Biochemist: The target is acylphosphatase from Helicobacter, with this sequence: MKKRCEFLIFGKVQGVGFRRFVKYRVDKLNEESKVLSGNVCNLSDGSVRVIAQGEEEALEKLCKILEIGPIKSEVERIQSREIDIDESLNDFEILR

The starting binder is this nanobody: QVQLQESGGGLVQAGGSLRLSCTTSGRTSSIITVSWFRQAPGEEREFVGAIRWASLRTDYADSVKGRFTISRDNAKNTFYLQMNSLKTEDTAVYYCAARDIFRRGSSGPPDYWGQGTQVTVSS

Here is the predicted structure of the unmutated complex.
């Protein structure tokens, strides 16, 4: 069953290549077929927000990837919640 | 559905050690965090510490830092709370709890709870 999640990622997560890391890892997951759509952006409070939509298994894999983050990051806390499906989502993009 | 079962509680003298176990079962692939809480009689339930499922990063309440350690046995879906240098004020029912990725609404208390295990520290 397709779900949509918001992940808020706190810690040393901006200015460390986090958005590029997420995009790269999502593109690898989507290599055979599109399993995730959504976006990643920096928020003004210093956190990174990831919006992702796909099957539960894909979202579970993504969450584990986010927990680790890129080498220069320090992920201290992740908040996750399910949000309503957006049928217009097609790709996974970095937002400013 | 996730099921949590604590074990390892008991009576221990102050200065002693005790290891609690939390066995997880069911659909555990959706768990992001496993936490330990405790509740003494007449008190509110108190955060003790937590471990992230993927990164194994831990966080502890100030009252237990340096004395308690949380770890995971990946092969057995089991989490441990190692409690060293125990004090009488550590006496409580200890609960393990888990947070699910797919919860609706904002962040808040953990989604799944065990039934608790009694730890009694005597002087």
């Amino acid at each position: 069953m397709k779900k949509r999640c918001e992940f808020l990622i706190f810690g040393k997560v901006q200015g460390v290549g986090f958005r590029r890391f997420v995009k790269y890892r999502v593109d690898k997951l989507n290599e055979e077929s599109k399993v995730l759509s959504g976006n990643v952006c920096n928020l003004s409070d210093g956190s990174v927000r990831v919006i992702a939509q796909g099957e539960e298994e894909a979202l579970e894999k993504l969450c584990k990837i986010l927990e680790i983050g890129p080498i220069k990051s320090e992920v201290e806390r992740i908040q996750s919640r399910e949000i309503d499906i957006d049928e217009s989502l097609n790709d996974f993009e970095i937002l400013r | 559905q996730v099921q949590l079962q604590e074990s390892g509680g008991g009576l221990v003298q102050a200065g002693g050690s005790l290891r609690l176990s939390c066995t997880t079962s069911g659909r555990t692939s959706s768990i992001i965090t496993v936490s330990w809480f405790r509740q003494a009689p007449g008190e509110e339930r108190e955060f003790v510490g937590a471990i992230r499922w993927a990164s194994l990063r831990t966080d502890y309440a100030d009252s237990v830092k340096g004395r308690f350690t949380i770890s995971r046995d990946n092969a057995k879906n089991t989490f441990y709370l190692q409690m060293n240098s125990l004090k009488t004020e550590d006496t409580a029912v200890y609960y393990c709890a888990a947070r699910d990725i797919f919860r609706r609404g904002s962040s808040g208390p953990p989604d799944y709870w065990g039934q608790g295990t009694q730890v009694t520290v005597s002087s």

Structural biologist: All the structures and outcomes we discuss are computed predictions, plausible but unconfirmed by measurement.

Biochemist: Numbering sequentially along each chain, what does p.Ile31Arg do in the binder's CDR1 loop?

Structural biologist: The modelled interaction gets much weaker than in the starting design, our reference. Ile31 has no stable target contact, and the arginine variant cannot be placed reliably, so contacts don't explain this. A long, charged side chain may disturb the loop's shape.

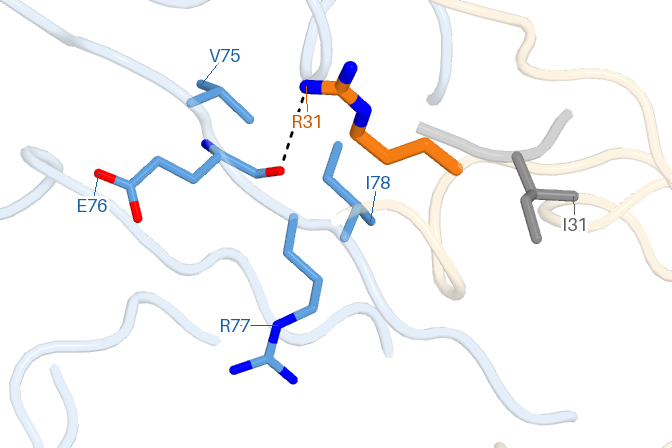
The p.Ile31Arg substitution, with the old side chain gray, the new one orange, and target residues Val75, Glu76, Arg77 and Ile78 blue. Dashes in these pictures mark polar contacts in a single prediction; the text counts only contacts that most of the models share.

Biochemist: What about p.Arg104Val, in CDR3?

Structural biologist: It is disfavored by the calculation. Arg104 rests against target Glu82 and forms a salt bridge with target Asp84, while the valine variant has no dependable pose. Valine cannot pair with a charge, and its branching restricts the backbone; this variant alone cannot separate those effects.

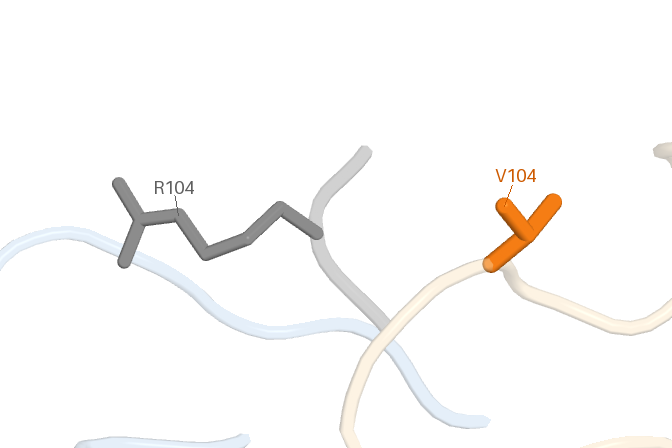
The site of p.Arg104Val, with no target residue near enough to draw.

Biochemist: And p.Arg57Glu, in CDR2?

Structural biologist: That makes the modelled interaction far weaker. Arg57 lies against target Glu76, and with glutamate the binder's placement becomes uncertain. Repulsion between neighboring negative charges is a likely cause.

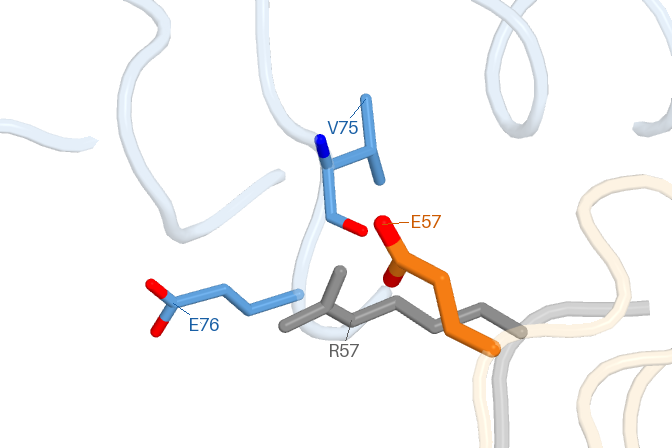
The p.Arg57Glu substitution beside target Val75 and Glu76.

Biochemist: How does p.Ile101Asn fare in CDR3?

Structural biologist: The calculation strongly disfavors it. Ile101 nestles against the target's Phe7, Glu60 and Cys63 and makes a backbone hydrogen bond to its Ser80. No convincing complex emerges with asparagine, whose polar amide probably suits this largely nonpolar spot between helix and strand poorly.

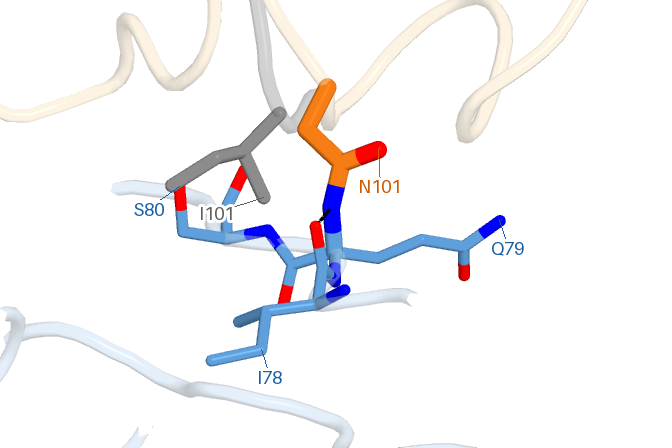
A view of p.Ile101Asn with target Ile78, Gln79 and Ser80.

Biochemist: Back at binder position 104, what happens with p.Arg104Ser?

Structural biologist: The modelled interaction is essentially unchanged, and the reference stays. Serine only grazes target Ser80, giving up arginine's contacts with target Glu82 and Asp84. Binder Arg103 loses its backbone hydrogen bond with Glu82, while binder Ser30 gains contact with target Glu60. The salt bridge therefore looks dispensable, suggesting that valine's problem is its shape or hydrophobicity.

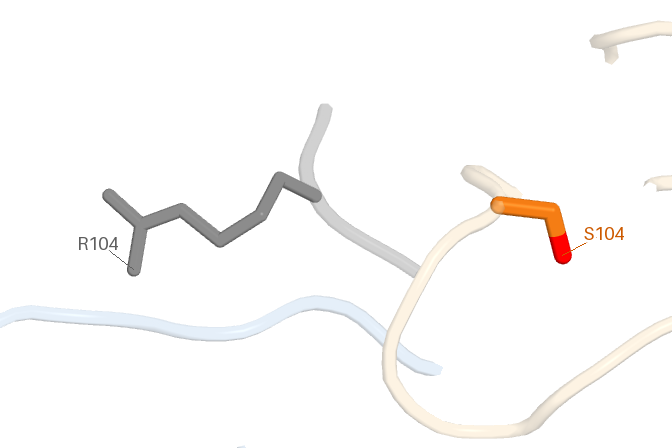
The site of p.Arg104Ser, with no target residue in drawing range.

Biochemist: What does p.Phe102Asn do in the same loop?

Structural biologist: It greatly weakens the modelled interaction. Phe102 spans Lys3 and Cys5 on a target strand and Glu56, Leu59 and Glu60 on a target helix. The asparagine variant has no trustworthy pose, presumably because a small amide cannot replace the ring's broad nonpolar surface.

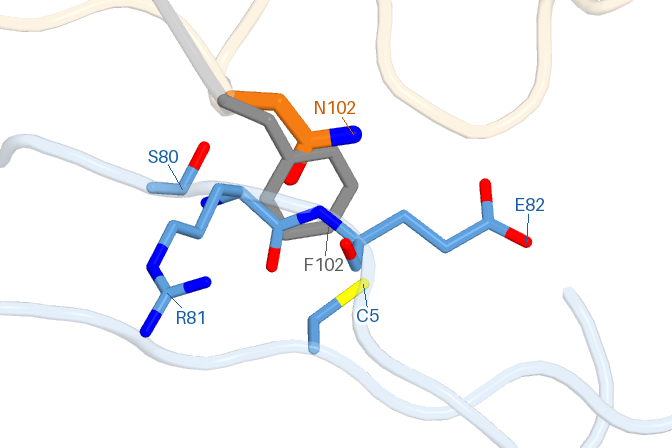
The p.Phe102Asn substitution with target Cys5, Ser80, Arg81 and Glu82.

Biochemist: And p.Asp100Gly, also in CDR3?

Structural biologist: The modelled interaction gets stronger, and this variant becomes the reference. Both residues merely brush target Ser80, and binder Ile32 loses contact with target Ile78, so the contacts offer no explanation. Removing a negative charge near an acidic surface might help, as might glycine's backbone freedom next to binder Ile101 and Phe102.

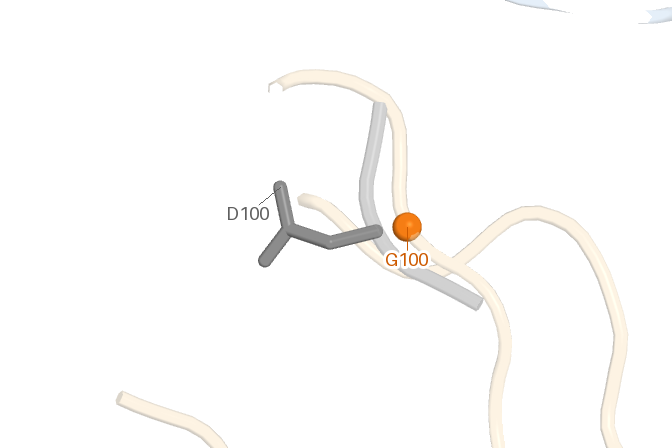
The site of p.Asp100Gly, with no target residue close enough to show.

Biochemist: With Gly100 carried forward, what comes of p.Arg27Ile in CDR1?

Structural biologist: It is heavily disfavored by the calculation. Arg27 forms salt bridges with Glu56 and Glu60 on the target helix. Isoleucine is short and uncharged, and the variant's pose is unresolved, which suggests that those charge pairs help position the binder.

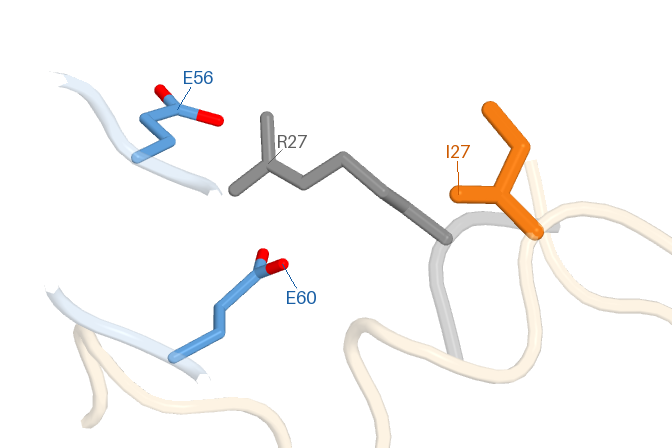
The p.Arg27Ile substitution with target Glu56 and Glu60.

Biochemist: What about p.Arg57Ser, in CDR2?

Structural biologist: The modelled interaction is weaker than the reference's. Arginine leans on target Glu76, whereas serine keeps no lasting target contact, probably for lack of reach. The penalty is milder than with glutamate earlier, consistent with losing a contact without adding repulsion.

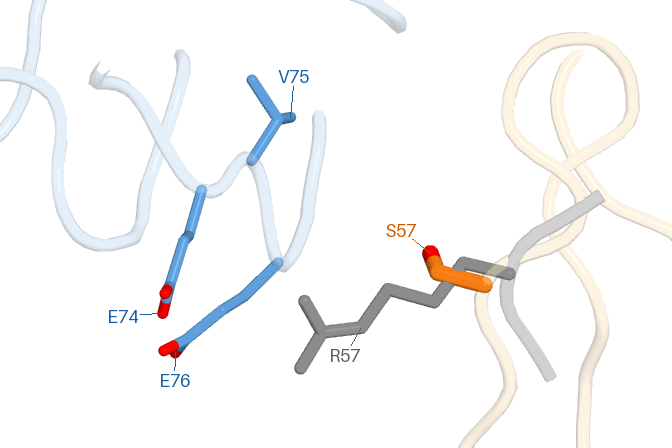
A view of p.Arg57Ser with target Glu74, Val75 and Glu76.

Biochemist: How does p.Ile101Trp compare, in CDR3?

Structural biologist: The calculation disfavors it by a wide margin. Isoleucine's fit against target Phe7, Glu60 and Cys63 gives way to an uncertain pose. Hydrophobicity alone is apparently insufficient, and tryptophan's rigid double ring is probably too bulky here.

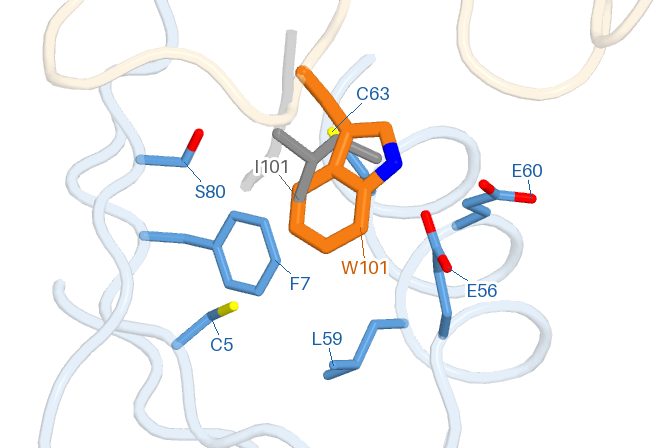
The p.Ile101Trp substitution with target residues including Phe7, Leu59, Glu60 and Cys63.

Biochemist: And p.Arg52Tyr, in CDR2?

Structural biologist: This is favored by the calculation, so Tyr52 joins Gly100 in the reference. Arginine touches the target's Glu67 and Glu76, forms a salt bridge with Glu67, and hydrogen-bonds to the backbone of Val75 and Glu76. Tyrosine instead lies against target Glu67 and Arg77 and hydrogen-bonds to the backbone of target Ile78.

Binder Ala54 and Ser55 also gain backbone hydrogen bonds to Glu67, with Ser55 settling against it. I infer that a ring with a polar tip seats this loop better, outweighing the lost salt bridge.

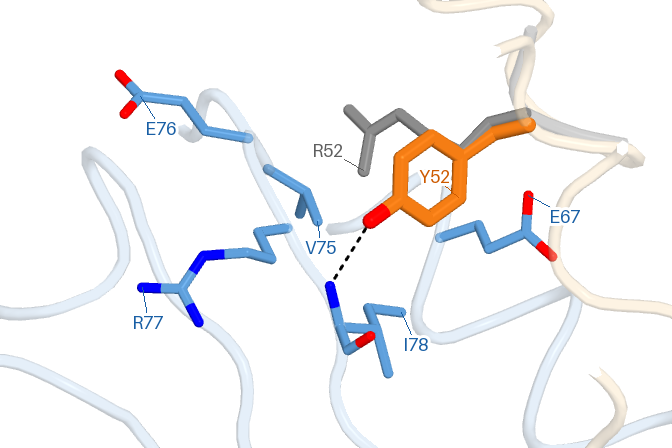
The p.Arg52Tyr substitution with target Glu67, Val75, Glu76, Arg77 and Ile78.

Biochemist: What does p.Ile101Lys do in CDR3?

Structural biologist: The modelled interaction becomes much weaker. Isoleucine sits against target Phe7, Glu60 and Cys63, but lysine yields no reliable arrangement. Even with Glu60 nearby, stripping water from a charged amine in this spot is probably too costly.

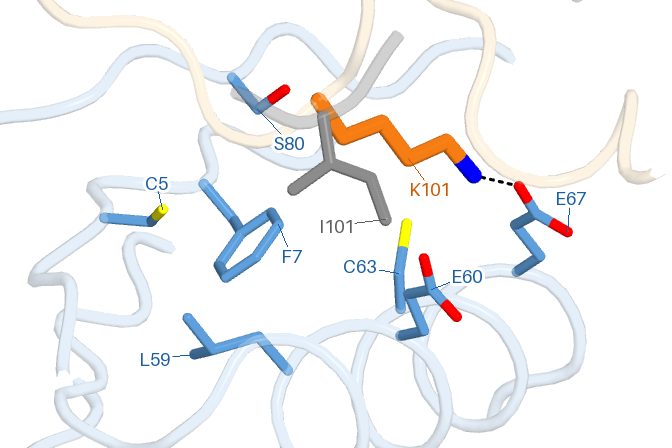
A view of p.Ile101Lys with target residues including Phe7, Glu60, Cys63 and Glu67.

Biochemist: How about p.Ser30Pro, in CDR1?

Structural biologist: The calculation sharply disfavors it. Serine hardly reaches target Glu60, while proline presses against it, and binder Arg104 gains a salt bridge with target Asp84. However, binder Arg27 loses its packing against target Glu56. These mixed changes don't readily explain so large a penalty; proline may strain the loop by constraining its backbone.

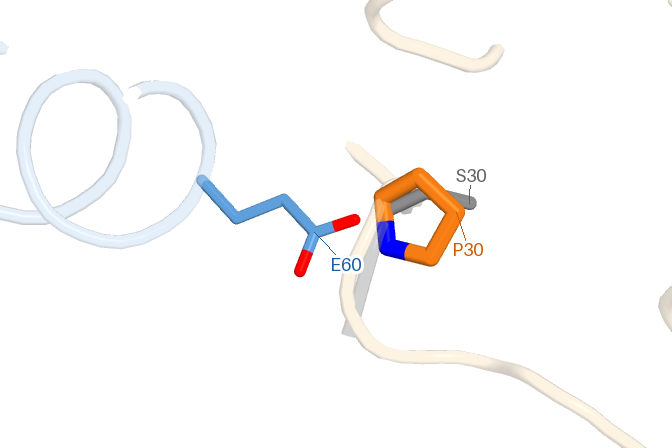
The p.Ser30Pro substitution beside target Glu60.

Biochemist: What happens with p.Pro110Thr, farther along CDR3?

Structural biologist: It weakens the modelled interaction. Neither residue consistently touches the target. Elsewhere, binder Trp53 gains contact with target Lys64, and binder Arg27 no longer packs against target Glu56. The effect seems indirect, perhaps because proline's rigidity helps shape CDR3.

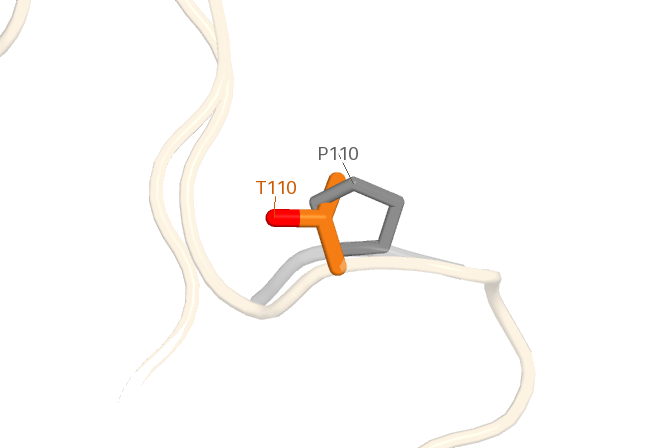
The site of p.Pro110Thr, with no target residue near enough to appear.

Biochemist: And p.Ser106Phe, in that same loop?

Structural biologist: The modelled interaction strengthens, and Phe106 is carried into the reference. Serine contacts only target Arg81, while phenylalanine covers the target's Glu6, Leu8, Gln79, Ser80 and Arg81. The ring likely helps by lying across these strands, burying the leucine and the nonpolar stems of its polar neighbors.

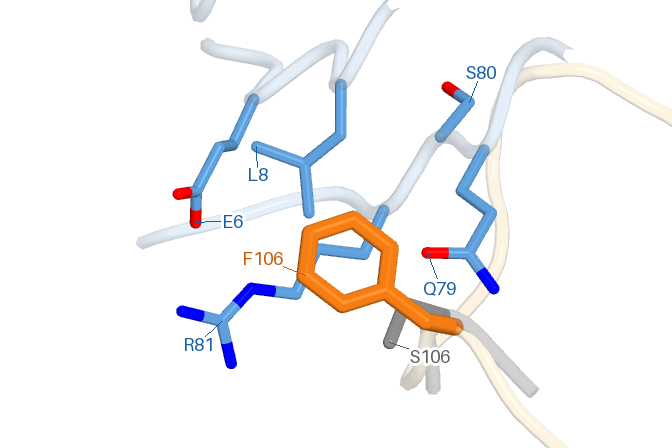
The p.Ser106Phe substitution with target Glu6, Leu8, Gln79, Ser80 and Arg81.

Biochemist: What about nearby p.Gly108Asp?

Structural biologist: The calculation has no clear preference, so the reference keeps glycine. Neither residue makes a persistent target contact, and the added charge can probably stay in water.

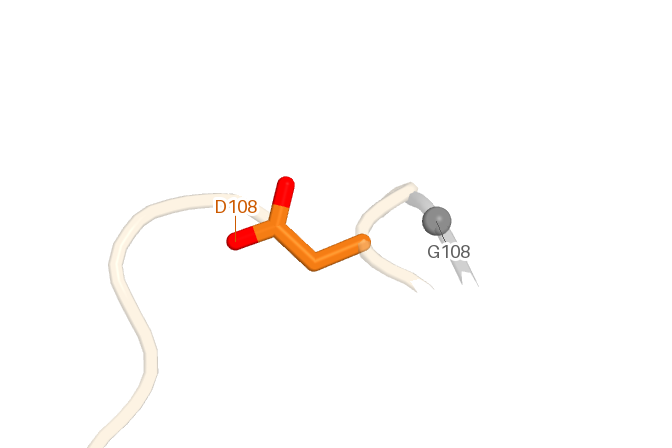
The site of p.Gly108Asp, with no target residue within drawing distance.

Biochemist: How does p.Phe102Asp fare in CDR3?

Structural biologist: It leaves the modelled interaction far weaker. The ring's packing against target Lys3, Cys5, Glu56, Leu59 and Glu60 is replaced by backbone hydrogen bonds to target Ser80 and Arg81. Binder Ile31, Ile32 and Trp53 gain contacts with target Lys64.

Meanwhile, the binder loses Arg27's salt bridge to target Glu56, Ser29's hydrogen bond to target Glu60 and Tyr52's packing against target Arg77. As with asparagine, a nonpolar anchor seems to be missing, and repulsion from the acidic helix may shift the binder further.

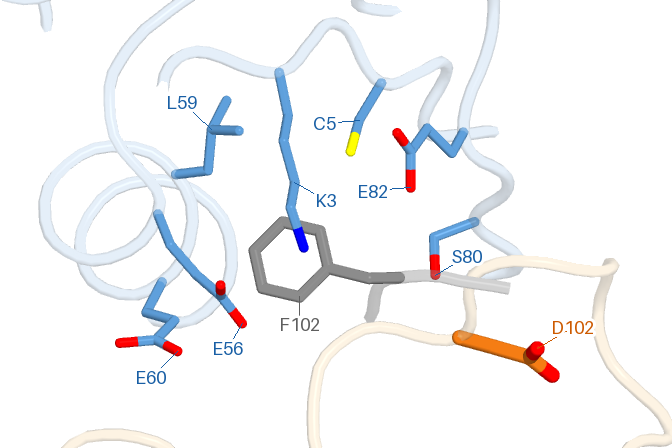
The p.Phe102Asp substitution with target residues including Cys5, Glu56, Leu59, Glu60 and Ser80.

Biochemist: Which variant ranks highest overall?

Structural biologist: The one combining p.Arg52Tyr, p.Asp100Gly and p.Ser106Phe. Its modelled interaction is much stronger than the starting design's, and its interface is predicted with confidence. Its sequence is: QVQLQESGGGLVQAGGSLRLSCTTSGRTSSIITVSWFRQAPGEEREFVGAIYWASLRTDYADSVKGRFTISRDNAKNTFYLQMNSLKTEDTAVYYCAARGIFRRGFSGPPDYWGQGTQVTVSS

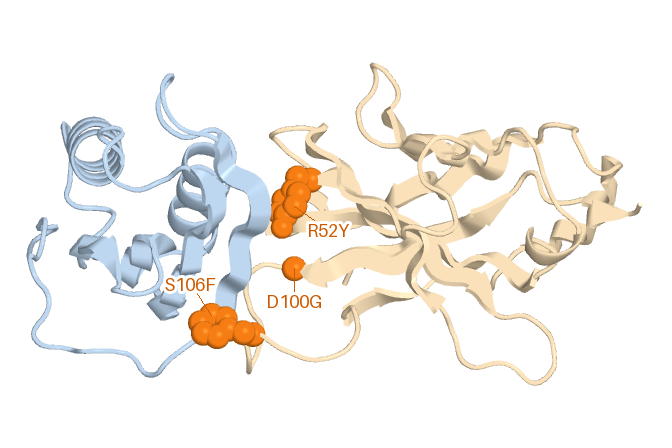
The whole final complex, with the target pale blue, the binder pale orange, and side chains that differ from the start as orange spheres.

Biochemist: So what does this target want from a binder?

Structural biologist: The predictions favor a nonpolar center in CDR3, with isoleucine at 101 and phenylalanine at 102 between the target's helix and strands, and another phenylalanine at 106 across the strands. In CDR2, they prefer tyrosine at 52, which combines packing with a hydrogen bond to the target backbone, while binder Ala54 and Ser55 engage target Glu67.

Around these, they favor arginines facing acidic patches: binder Arg27 by target Glu56 and Glu60, and binder Arg57 by target Glu76 and, in the final model, Glu74. Glycine is preferred to aspartate at binder position 100, and proline to threonine at 110, possibly for loop shape. Serine at 104 and aspartate at 108 are tolerated.

The calculations argue against polar, charged or oversized residues at binder position 101, small polar or acidic ones at 102, proline at 30, valine at 104, and giving up Arg27 or Arg57, especially when the charge at 57 is reversed.